# Shaping a helical minibinder against a DnaA N-terminal domain-containing protein

The target, a DnaA N-terminal domain-containing protein from Heyndrickxia (possibly one domain of it): MTHSKKIHTEKVGLWEEVLDELKLSLEPNAIKTWFSKATIDRLSENEMLVCAVNEFSADWIRKHFQADLEKAVCKVLDQKVRIHISVQSSK

The starting design, a 67-residue minibinder: MSKEEILMIMIKELYKILEEKIGGKDEDLMEIANITMEQAEEKKSEASLKENIKILEDLLEHVEKNQ

Modelled complex:
């Protein structure tokens, strides 16, 4: 393993890369429904938080897309990253 | 009536109930229903419509549990 992956875009750019990777396997409307408004927070080198707009979306993502999301993130970052699904702060 | 037409009728009924229960009270929940309806109008295969029904049914259960 090399350390040539030191340069990653800011978390907004990272999420865009993850979405592009998800589009390779998921339907466009699945991306639109579940992921387009989600945000991320990189907690550590190997832990990432994905924040859905509401608890319904978070629960759906946990049940149906956890593995796809982990694969996509792993592909983009070239490392294994555990994904935690949570909910954004409401207004 | 085809299976797809029956599934579409079910989707429209679920959407109507969800609109009545959510309406403007939760824009993000209602957006899920709206996108799901858009997908149902665009892709009418049995598999796709069944997935849309599952989404709407789970959403309705969520709304009823939290009412």

The site on the target combined an aromatic patch, formed by Trp34, Phe56 and Trp60, with a polar rim that included Glu27, Asn29, Lys32, Thr33 and Lys37. The binder's second helix reached both regions, and its third helix lay against the aromatic rings.

All structures were computed, and every effect on binding was judged from a prediction model's assessment of the interface rather than measured. Each mutant was built from, and compared with, the best design so far.

## The edges of the site

The binder swap Lys54Ile left the modelled interface about as good as before and was not kept. Both side chains only grazed the target's Trp60 from the third helix, so the added hydrophobicity probably had little surface to act on.

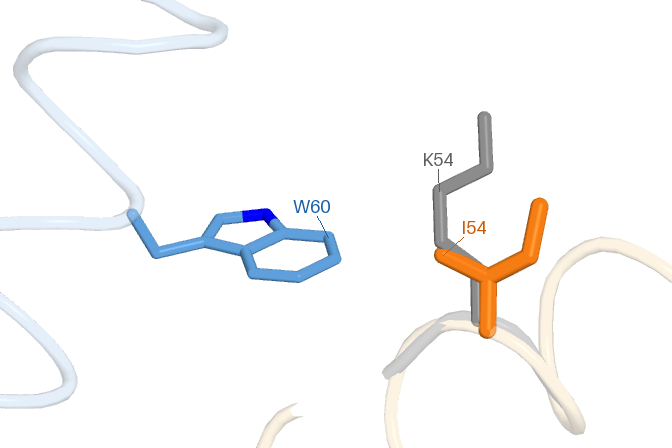
Lys54Ile beside the target's Trp60, with the old side chain in gray, the new one in orange and the target in blue. Here and below, any dashes link polar atoms that lie close in one sampled model; the text follows the consensus of the predictions, so the two can differ.

Glu4Gln/Ile35Arg was predicted to stabilize the complex, and both swaps were carried forward. Position 4, in the first helix, made no lasting target contact in either form. Ile35 had rested against the target's Lys32, whereas arginine also reached Thr33 and made a backbone hydrogen bond with Asn29. These additions may have outweighed two apparent costs: a positive charge near Lys32, and the loss of the salt bridge between that lysine and the binder's Glu38.

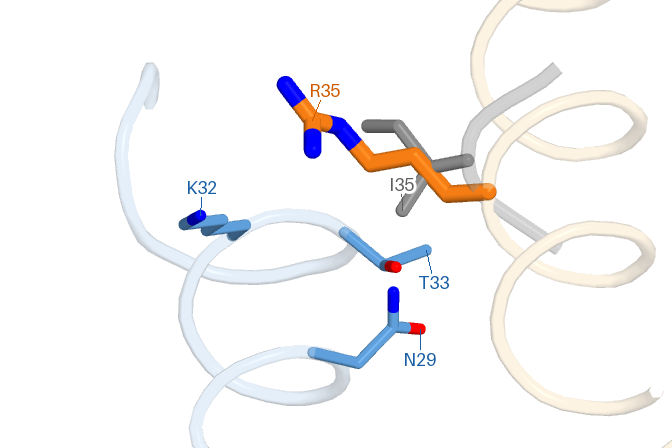
Ile35Arg with the target's Asn29, Lys32 and Thr33.

With Glu38Lys/Leu59Pro, the modelled interface deteriorated sharply, and the mutant was discarded. Glu38 had been brushing the target's Asn29 and Leu59 had lain against Phe56, but the mutant could not be placed reliably. Proline may have disrupted the third helix, and lysine may have been repelled by the target's Lys32.

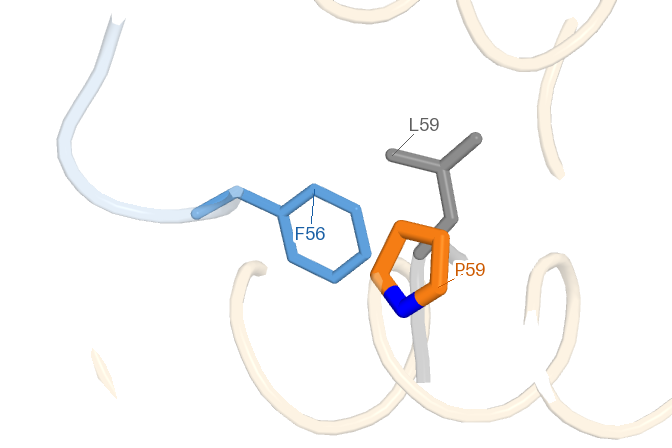
Leu59Pro beside the target's Phe56.

## The second helix and the polar rim

Asn34Thr/Gln39His came out ahead in the prediction and became the best design so far. Neither residue at binder position 34 engaged the target consistently. His39, like the glutamine before it, hydrogen-bonded to the target's Glu27 and lay against Asn29, so the contacts did not explain the gain.

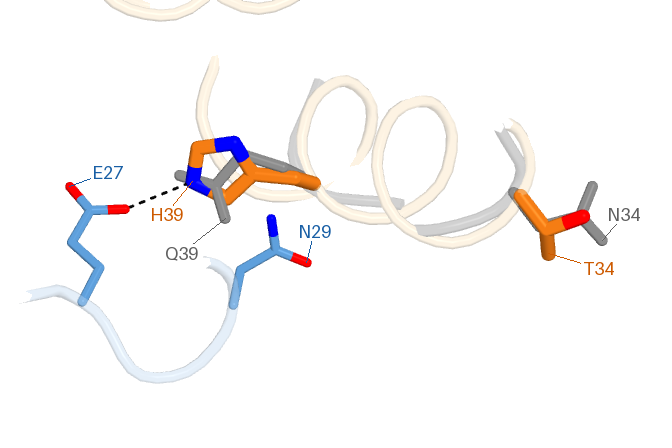
Gln39His and Asn34Thr with the target's Glu27 and Asn29.

Ile32Leu/His39Gly was strongly disfavored by the calculation and was dropped. Ile32 had nestled against the target's Thr33, Trp34 and Phe56, but no dependable binding arrangement emerged for the mutant. Leucine branches differently and may have fitted that surface poorly, while glycine removed the side chain that bonded to Glu27 and tends to weaken helices.

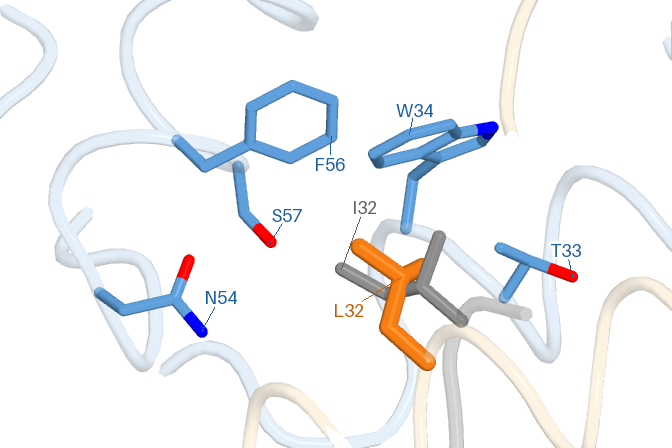
Ile32Leu among the target's Thr33, Trp34, Asn54, Phe56 and Ser57.

Leu29Ala/Glu31Phe was expected to reduce affinity greatly and was set aside. Alanine lost leucine's packing against the target's Phe56 and only skimmed Asn54. Phenylalanine replaced Glu31's salt bridge to the target's Lys37 with packing against Lys37 and Thr33. The binder's Ile32 also lost touch with Thr33, suggesting that the bulky ring disturbed its neighbor's fit.

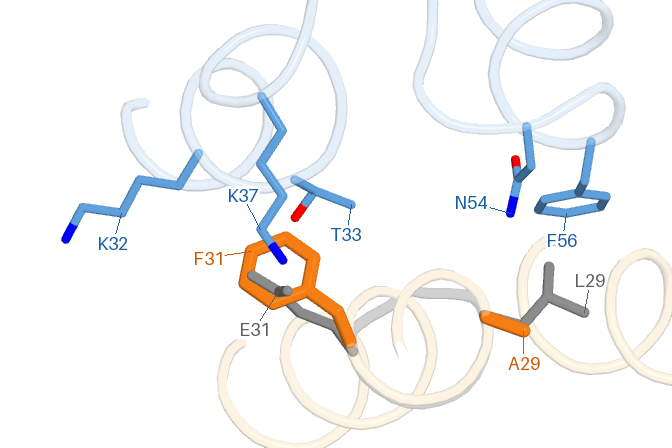
Glu31Phe and Leu29Ala with the target's Lys32, Thr33, Lys37, Asn54 and Phe56.

The single swap Arg35Asn improved the modelled interface and was retained. Asparagine still lay against the target's Lys32 and formed a hydrogen bond to Thr33, while the binder's Glu38 recovered its salt bridge to Lys32. A short, neutral amide probably suited this spot because it offered a polar contact without placing two positive charges together.

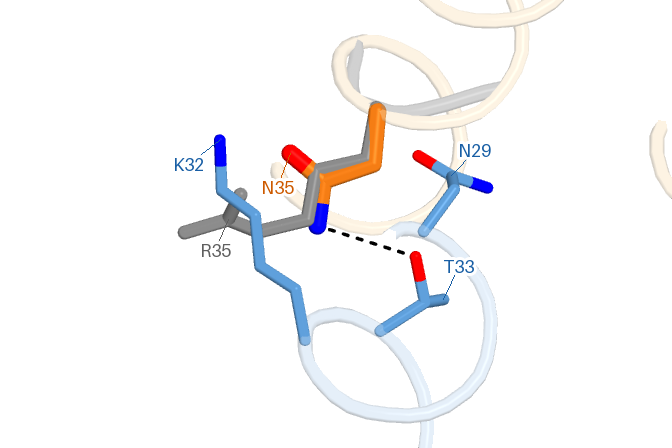
Arg35Asn with the target's Asn29, Lys32 and Thr33.

Glu31Asn/Ile32Met was predicted to destabilize the complex severely and was rejected. Asn31 scarcely reached the target's Lys37, and their position's salt bridge was gone. Methionine kept isoleucine's target partners and added Ser57, so touching more residues was not enough. Its flexible chain may have fitted less snugly, although the effects of the two swaps could not be separated.

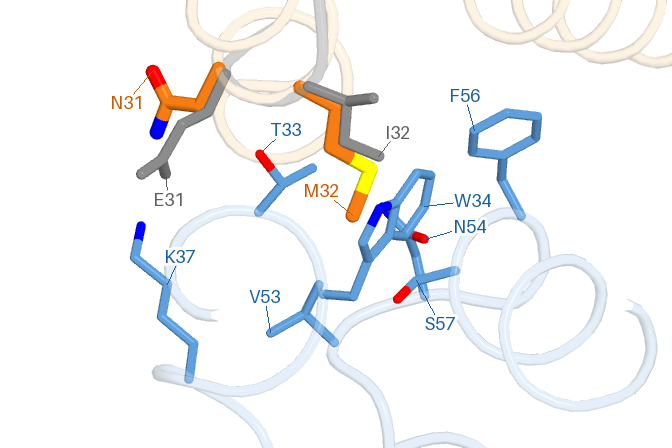
Ile32Met and Glu31Asn with target residues including Thr33, Trp34, Lys37, Phe56 and Ser57.

Glu38Thr/His39Thr came out behind in the prediction and was not adopted. Thr38 lost the salt bridge to the target's Lys32, and Thr39 hydrogen-bonded to Asn29 instead of Glu27. The binder's Glu42 gained a bond to Asn29 and its Asn35 settled against Thr33, but these apparently did not compensate. The threonines may have been too short to reach the rim's charged groups.

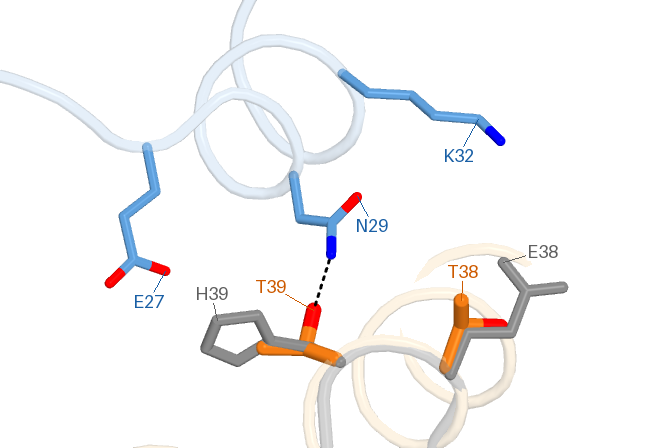
His39Thr and Glu38Thr with the target's Glu27, Asn29 and Lys32.

## In and around the aromatic patch

The calculation neither favored nor disfavored Leu29Ser/Glu31Gln, so the best design so far stood. Serine traded packing against the target's Phe56 for a hydrogen bond to Asn54. Gln31 made only a glancing contact with the target's Lys37, which also lost its salt bridge to the binder's Asp28. Either these bridges contributed little, or the new hydrogen bond offset their loss.

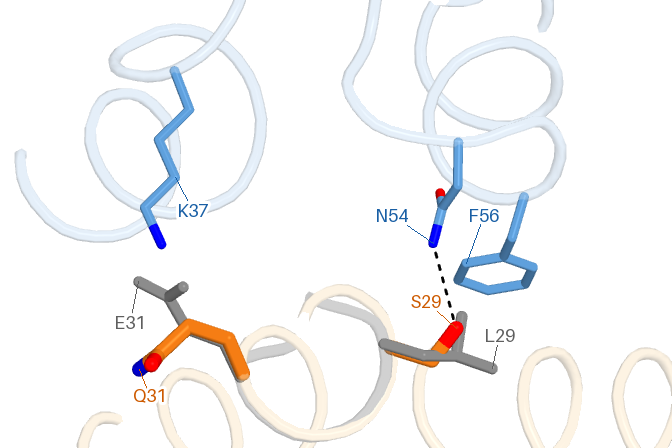
Leu29Ser and Glu31Gln with the target's Lys37, Asn54 and Phe56.

Leu29Ser/Ile32Ser fell far behind in the prediction and was discarded. Two hydrophobic side chains that had covered the target's Phe56 were gone, and the binder's placement became uncertain. Because Ser29 had been tolerated in the preceding mutant, the likelier cause was the loss of Ile32's packing.

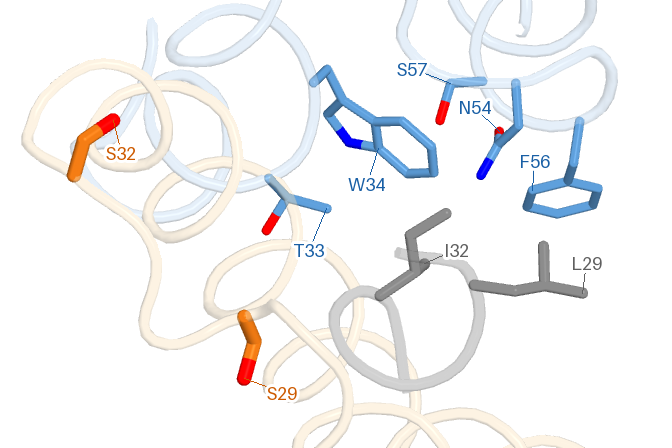
Ile32Ser and Leu29Ser, laid onto the earlier design's pose, with the target's Thr33, Trp34, Asn54, Phe56 and Ser57.

Asp58Ala was expected to leave affinity roughly unchanged and was not kept. Alanine met the target's Phe56 and Trp60 from the third helix, as aspartate had. This suggested that the contact relied on atoms near the backbone more than on the carboxylate.

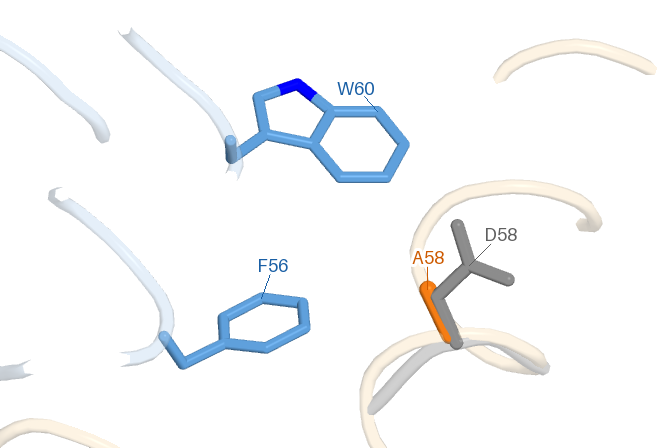
Asp58Ala against the target's Phe56 and Trp60.

Lys54Val/Asp58Asn came out about level in the prediction and was also passed over. Val54 stayed at the fringe of the target's Trp60, and Asn58 preserved the contacts with Phe56 and Trp60. Added packing between the binder's Asn35 and the target's Thr33 brought no evident benefit.

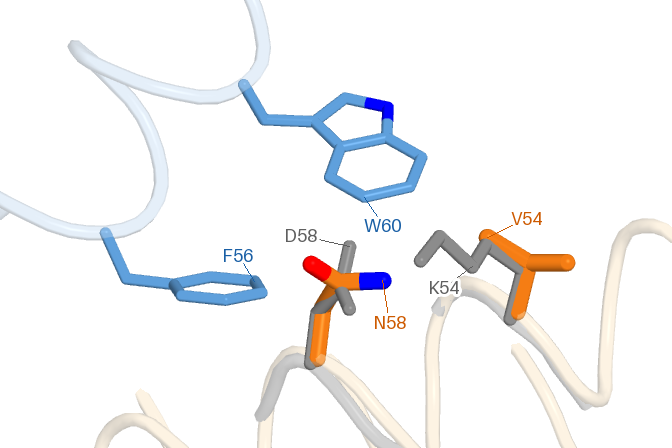
Asp58Asn and Lys54Val with the target's Phe56 and Trp60.

After Leu29Gln, the modelled interface held steady, and leucine stayed in the design. Glutamine gave up the contact with the target's Phe56 and only grazed Asn54. This single swap indicated that hydrophobic packing at position 29 was dispensable.

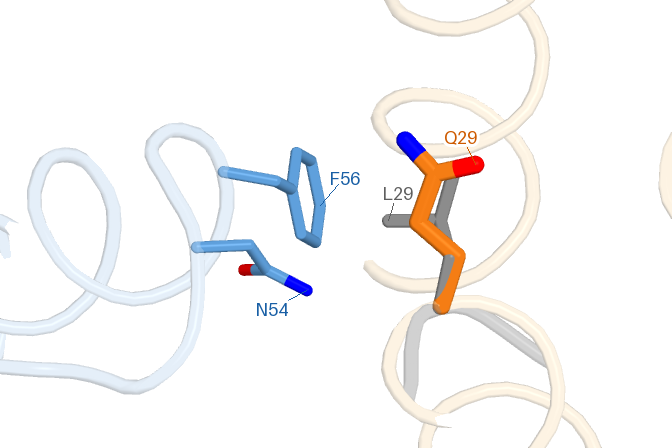
Leu29Gln with the target's Asn54 and Phe56.

For Ile32Ser/His62Asn, a large reduction in affinity was expected, and neither swap was retained. The mutant had no trustworthy docked structure. Serine again removed the hydrophobic bulk facing the target's Thr33, Trp34 and Phe56, although losing the His62 ring, which had touched Phe56 from the third helix, may also have mattered.

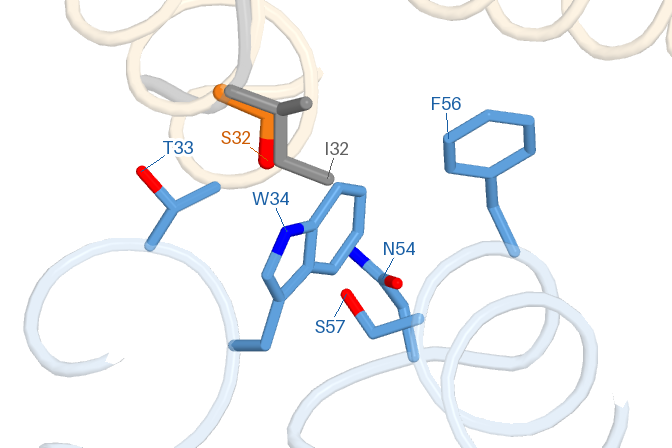
Ile32Ser, laid onto the earlier design's pose, with the target's Thr33, Trp34, Asn54, Phe56 and Ser57.

## Charged side chains across the interface

Glu31Asp made little difference to the predicted stability of the complex and was not carried forward. The shorter acid preserved the salt bridge to the target's Lys37, perhaps because the flexible lysine could adjust its reach.

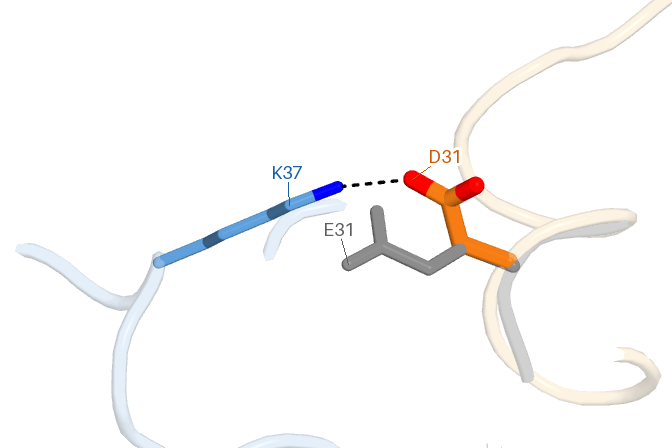
Glu31Asp beside the target's Lys37.

His39Arg/Leu59Lys was heavily disfavored by the calculation and was rejected. The binder could not be positioned with confidence, so its new contacts were unknown. Arginine might in principle have paired with the target's Glu27, but may have been too long for histidine's place beside Asn29. Lysine put a charge where leucine had covered the target's Phe56, and burying an unpaired charge is usually costly.

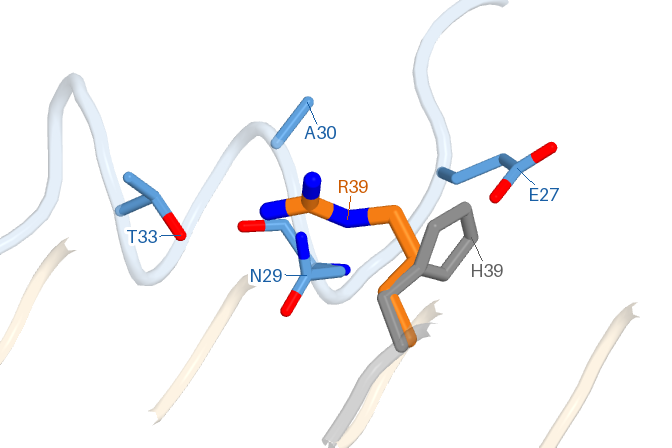
His39Arg, laid onto the earlier design's pose, with the target's Glu27, Asn29, Ala30 and Thr33.

## The interface as a whole

The best design overall was Glu4Gln/Asn34Thr/Ile35Asn/Gln39His, with position 35 having passed through arginine. It came out far ahead of the starting design in the prediction, and its interface was modelled with confidence.

Its sequence: MSKQEILMIMIKELYKILEEKIGGKDEDLMEIATNTMEHAEEKKSEASLKENIKILEDLLEHVEKNQ

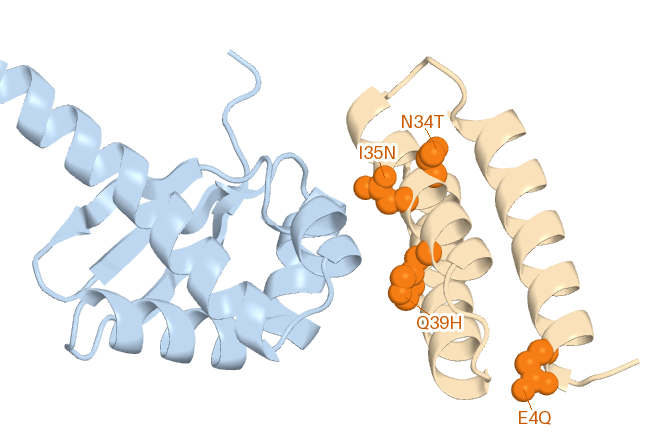
The final complex, with the target in pale blue, the binder in pale orange and the side chains that differ from the start as orange spheres.

The predictions favored a binder that covered the target's aromatic patch with Ile32, Ile55 and Leu59, flanked by His62. Isoleucine at 32 had the strongest support, since every mutant that replaced it fared far worse, as did both that replaced Leu59. Each of those mutants carried a second swap, however, and Ile55 was never varied.

Along the rim, the predictions favored polar side chains matched in charge and reach: a neutral asparagine at binder position 35 for the target's Thr33, glutamate at 38 for Lys32, and histidine at 39 for Glu27 and Asn29. The binder's Lys43 also paired with Glu27, and its Asp28 and Glu31 with Lys37, though the Lys37 bridges appeared replaceable. Binder positions 29, 54 and 58 accepted several kinds of side chain.

The changes to avoid, as inferred from the paired swaps, were shrinking or reshaping Ile32, placing proline or a charge at 59, crowding position 31 with an aromatic ring, and giving up the polar contacts made by Glu38 and His39.